Client: My target is a DUF4148 domain-containing protein from Cyanophyceae: MLKYFTFAAVGLSTLMLPMAAQAGELTQREIHQERRIAQGVKSGELNPQELRNLQRREASIAAQRFRFAHNGNGLQPWERRIVNQRLDNVSHSIYKDKHD

My starting binder is a nanobody: EVQLVESGGGLVQPGGSLRLSCAASGRTFSMYSMAWFRQAPGQEREFVAGIDWDGGSTLYADSVRGRFTNSRDNSKNTLYLQMNSLRAEDTAVYYCAAKASVFLRFLGRRSEYDYWGQGTLVTVSS

How does it sit on the target?

Consultant: It lies against a mostly helical surface. From CDR3, Ala100, Val102 and Phe103 pack against the helices, while Arg105, Glu112 and Asp114 form salt bridges. The binder's Arg27, Met31 and Tyr32 in CDR1 gather around target Val41, and its Trp53 in CDR2 rests on target Arg52. Numbering runs sequentially along each chain, not by an antibody scheme. All structures and binding effects here are computed, not measured.

Client: Binder Glu112 forms a salt bridge with target Arg35. Is the E112N design predicted to bind less or more avidly than its parent, the starting design?

Consultant: Less avidly, so the parent stays. No reliable pose emerges, but neutral asparagine presumably gives up the attraction to that arginine.

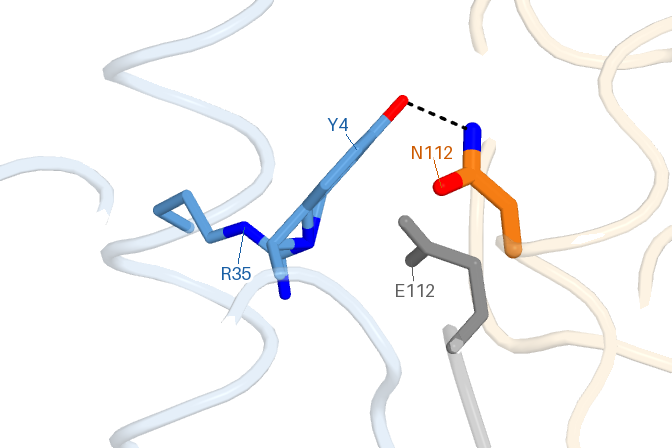
E112N near target Tyr4 and Arg35, with the old side chain gray, the new one orange and target residues blue. Throughout, dashed lines are the polar contacts of just the one model drawn; a bond that most other predictions lack is treated as absent in the text.

Client: Binder Phe106 only grazes target Ile31 and Arg35. Evaluate the effect of F106T on affinity.

Consultant: Predicted affinity decreases, and the edit is dropped. The design's placement is uncertain, and such light contacts do little to explain the loss.

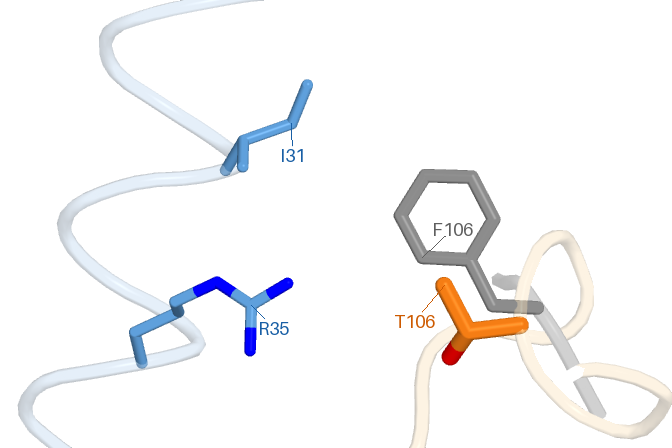
F106T beside target Ile31 and Arg35.

Client: Binder Phe103 lies against target Glu34, Ile37, Gln55 and Glu58. Does F103D weaken binding?

Consultant: Yes, greatly, in the prediction. There is no dependable pose, but aspartate removes a broad nonpolar ring and probably brings a negative charge between two target glutamates.

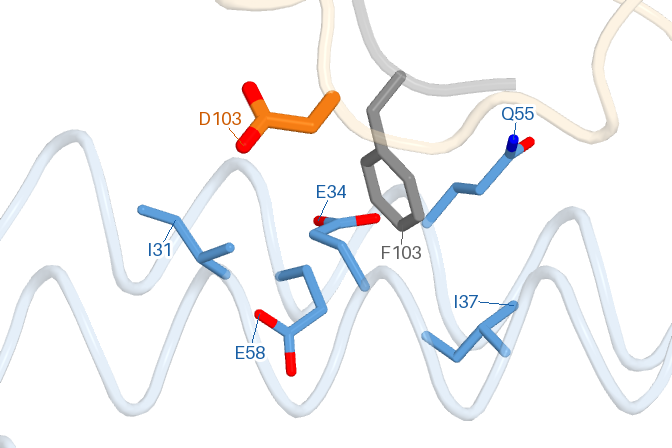
F103D among target Ile31, Glu34, Ile37, Gln55 and Glu58.

Client: Binder Arg27 hydrogen-bonds to the backbone of target Val41 and Lys42, Trp53 rests on target Arg52, and Phe106 brushes target Ile31 and Arg35. Is R27Y+W53Q+F106T expected to increase affinity?

Consultant: Yes, a large increase is expected, and this becomes the parent. Binder Gln53 meets target Leu51 and hydrogen-bonds to target Gln55, while Tyr27 and Thr106 make no lasting contact. Elsewhere in the binder, Met31 reaches target Leu46, the Val102 backbone gains a hydrogen bond to target Gln55, and Glu112 loses its salt bridge.

The slimmer glutamine may let the loops settle more closely, but no single edit can take the credit. F106T alone is unfavorable, so its cost is either outweighed or altered here.

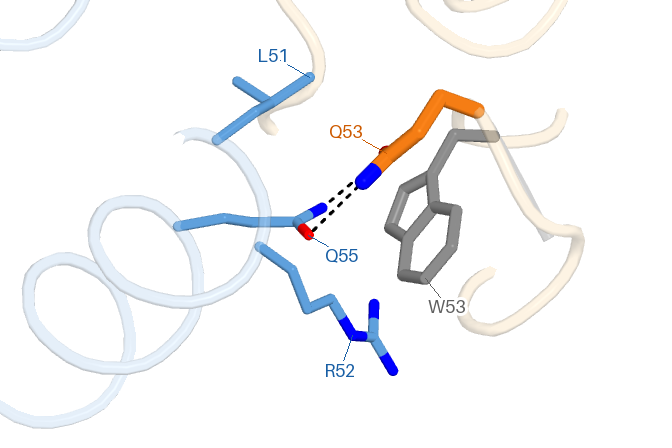
W53Q with target Leu51, Arg52 and Gln55.

Client: Binder Ala100 touches target Ala38, Val41 and Lys42, and Phe103 keeps its contacts. Binder Arg105 pairs with target Glu30 and Glu34 and lies along target Ile31. Should A100V+F103N+R105N bind less or more avidly than the new parent?

Consultant: Far less avidly, by prediction, and without a settled pose. Losing both the ring and the positive charge is a plausible cause, though valine could also crowd the alanine's site.

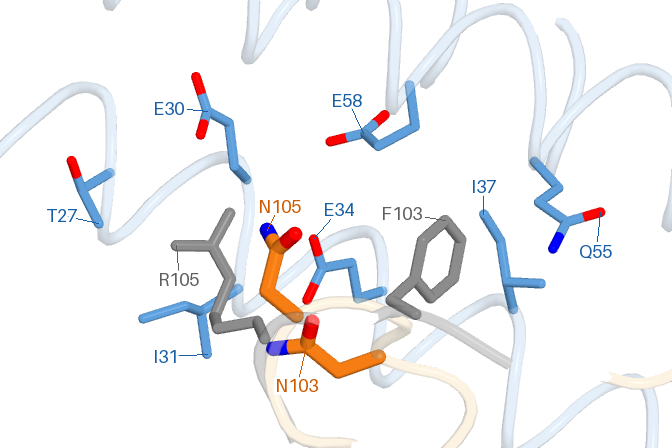
R105N and F103N laid onto the parent's pose, near target Glu30, Glu34, Ile37 and Gln55.

Client: Binder Asp114 makes a salt bridge with target Lys42. What effect does D114E have on affinity?

Consultant: Computed affinity increases, and the edit joins the parent. Glu114 makes the same salt bridge. Its extra methylene may let the charges meet more comfortably, although the contacts themselves show no difference.

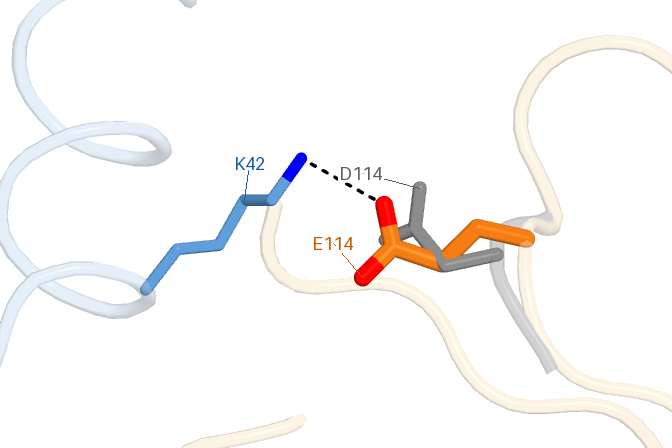
D114E beside target Lys42.

Client: In this parent, binder Asp54 pairs with target Arg52, Phe103 still lies by target Ile37, and Arg105 bridges to target Glu30 and Glu34. Does D54R+F103Y+R105S weaken binding?

Consultant: Yes, modelled binding falls sharply, with no trustworthy pose. Arginine may repel target Arg52, serine cannot keep the salt bridges, and tyrosine adds a hydroxyl to accommodate. Their shares cannot be separated.

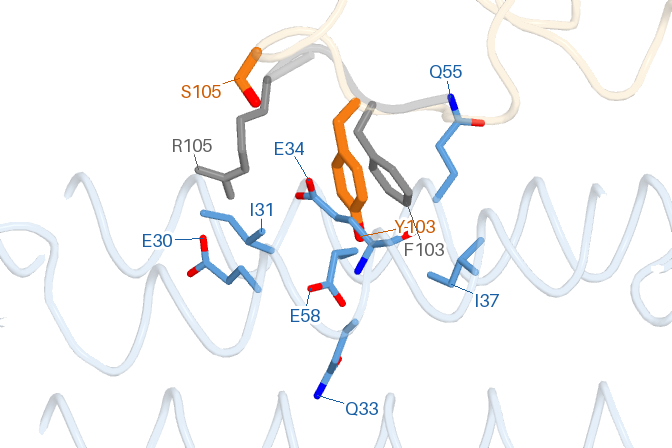
F103Y and R105S overlaid on the parent's pose, near target Glu30, Glu34, Ile37 and Glu58.

Client: Binder Tyr32 touches target Val41, Gln53 engages target Leu51 and Gln55, and Arg105 holds the two target glutamates. Is Y32E+Q53Y+R105K expected to increase affinity?

Consultant: No; a large decrease is expected, and the design cannot be placed with confidence. Lysine keeps the charge but may not span both glutamates as arginine does. Lost packing at binder position 32 or added bulk at 53 could matter as much.

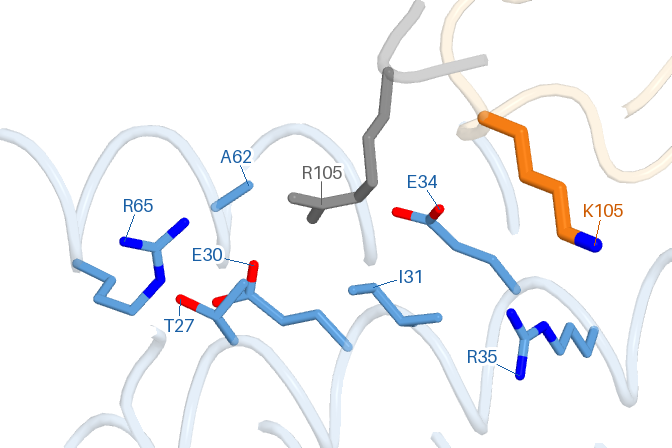
R105K set onto the parent's pose, near target Glu30, Ile31, Glu34 and Arg65.

Client: Binder Phe103 sits among target Glu34, Ile37, Gln55 and Glu58. Does the F103M design bind less or more avidly than the parent?

Consultant: It is predicted to bind far less avidly, and its pose is unresolved. Methionine is also nonpolar, which suggests that the site needs the ring's flat, rigid shape as well as its hydrophobicity.

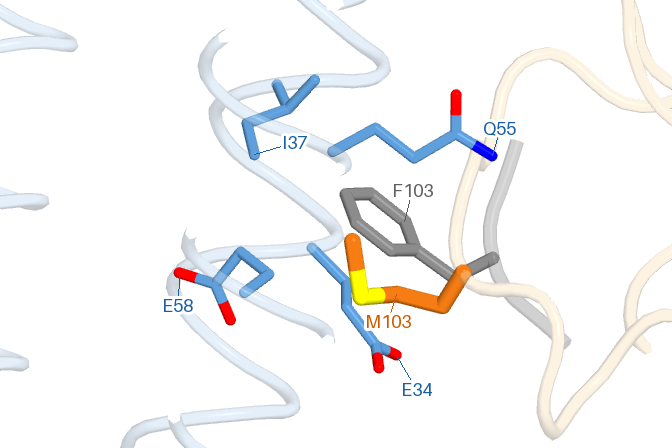
F103M among target Glu34, Ile37, Gln55 and Glu58.

Client: Binder Met31 nestles against target Val41, Asn47, Pro48 and Leu51. Binder Asp52 hydrogen-bonds to target Gln55, and binder Ser101 just reaches target Ala38. Evaluate the effect of M31L+D52F+S101W on affinity.

Consultant: Predicted affinity decreases steeply, and no clear arrangement emerges. Two large rings replace small polar groups, probably causing crowding and costing a hydrogen bond. Leucine's own effect is unknown.

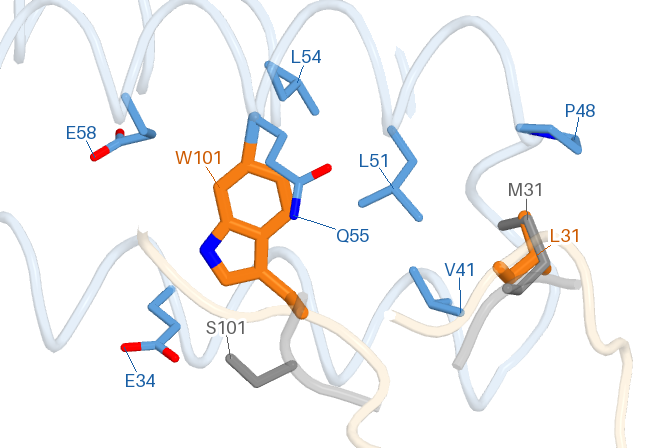
M31L and S101W with target residues including Val41, Pro48, Leu51 and Gln55.

Client: Given that hydrogen bond from binder Asp52 to target Gln55, does D52R weaken binding?

Consultant: Yes, it is predicted to weaken it severely. The new contacts are uncertain, but a long, positive side chain is unlikely to replace a short hydrogen-bond acceptor.

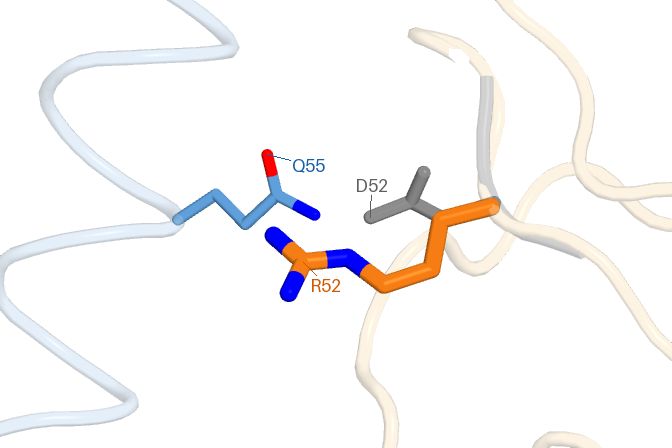
D52R laid onto the parent's pose, beside target Gln55.

Client: Binder Val102 rests against target Leu51 and Gln55, and its backbone hydrogen-bonds to that glutamine. Is V102I expected to increase affinity?

Consultant: No; a large decrease is expected. Ile102 touches the same residues, but the backbone hydrogen bond disappears and binder Gln53 loses contact with target Leu51. One extra carbon seems enough to disturb a close fit.

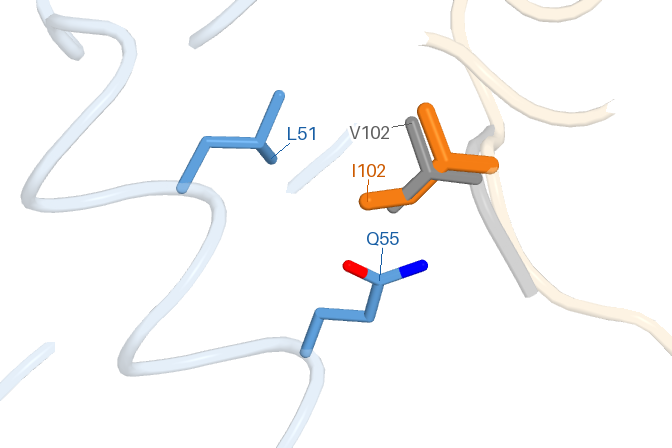
V102I against target Leu51 and Gln55.

Client: Binder Ser101 has only a glancing contact with target Ala38. With S101W alone, is binding less or more avid than the parent's?

Consultant: Far less avid, by prediction, with no convincing pose. A residue that hardly touches the target may still lack room to grow. This edit could by itself account for the loss with M31L+D52F+S101W, though that does not clear the other two.

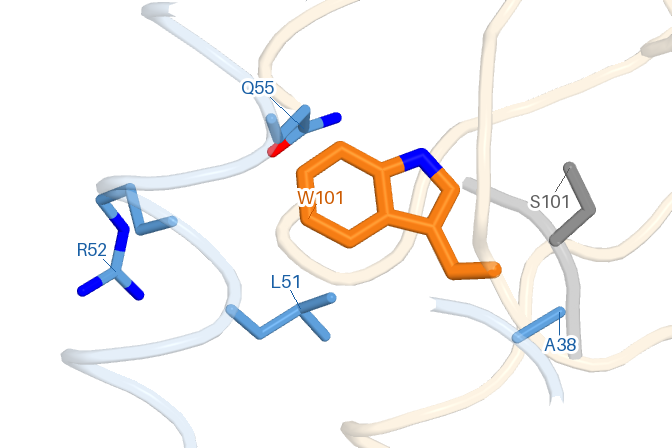
S101W overlaid on the parent's pose, near target Ala38, Leu51, Arg52 and Gln55.

Client: Binder Asp54 and Glu114 pair with target Arg52 and Lys42 respectively, while binder Val102 meets target Leu51 and Gln55. How does D54E+V102Y+E114A affect affinity?

Consultant: Computed affinity drops heavily, leaving the placement in doubt. Tyrosine may be too large where even isoleucine fares poorly, and alanine cannot form a salt bridge. D54E keeps its charge but cannot be judged separately.

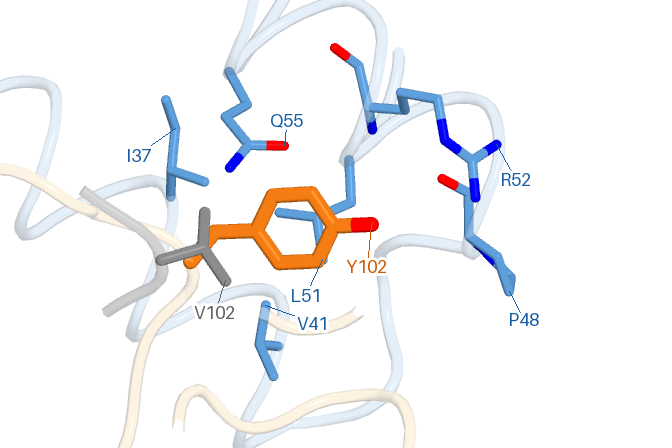
V102Y set onto the parent's pose, near target Ile37, Val41, Leu51 and Gln55.

Client: At the same contact between binder Val102 and target Leu51 and Gln55, does V102K weaken binding?

Consultant: Yes, by a wide margin in the prediction. No firm pose results, but a long, charged side chain probably suits this snug site poorly. Every replacement tried here is larger than valine.

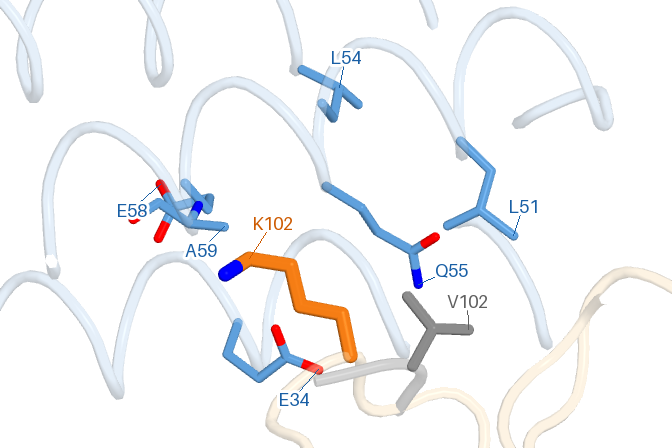
V102K with target Glu34, Leu51, Gln55 and Glu58.

Client: Binder Lys99 has no persistent contact with the target. Is K99Q expected to increase affinity?

Consultant: Yes, an increase is expected, and the edit is kept. Gln99 has no persistent contact either, so the interface does not explain the gain. An effect on loop shape or overall charge is possible.

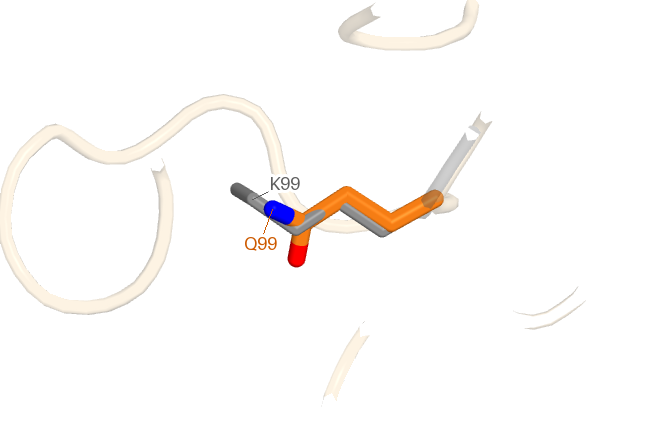
K99Q, with no target residue close enough to be drawn.

Client: Which design comes out best overall?

Consultant: The one carrying R27Y+W53Q+K99Q+F106T+D114E, which has a confidently modelled interface and is predicted to bind far better than the start: EVQLVESGGGLVQPGGSLRLSCAASGYTFSMYSMAWFRQAPGQEREFVAGIDQDGGSTLYADSVRGRFTNSRDNSKNTLYLQMNSLRAEDTAVYYCAAQASVFLRTLGRRSEYEYWGQGTLVTVSS

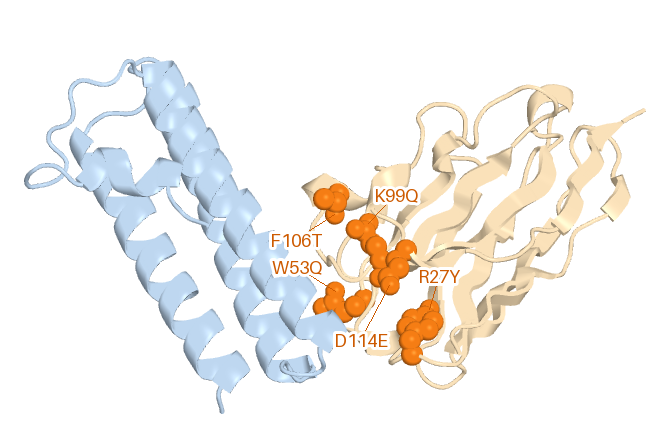
The whole final complex, with the target pale blue, the binder pale orange and side chains that differ from the start as orange spheres.

Client: What does this target want from a binder?

Consultant: The predictions favor a closely fitted center, with the binder's Phe103 ring against target Ile37 and its neighbors, and a compact Val102 against target Leu51. Target Gln55 takes hydrogen bonds from binder Asp52, Gln53 and the Val102 backbone. Binder Met31, Tyr32 and Ala100 supply packing around target Val41, although none is tested alone.

Around that center, they favor complementary charges: binder Arg105 for target Glu30 and Glu34, and glutamate over aspartate at binder position 114 for target Lys42. Away from the contacts, glutamine is preferred to lysine at binder position 99.

In the binder, they argue against enlarging Val102, putting a bulky ring at 101 or arginine at 52, and replacing Phe103. Every design that changes Arg105 also fares badly, though always alongside other edits. Even conservative swaps at 102 and 103 carry a large predicted cost.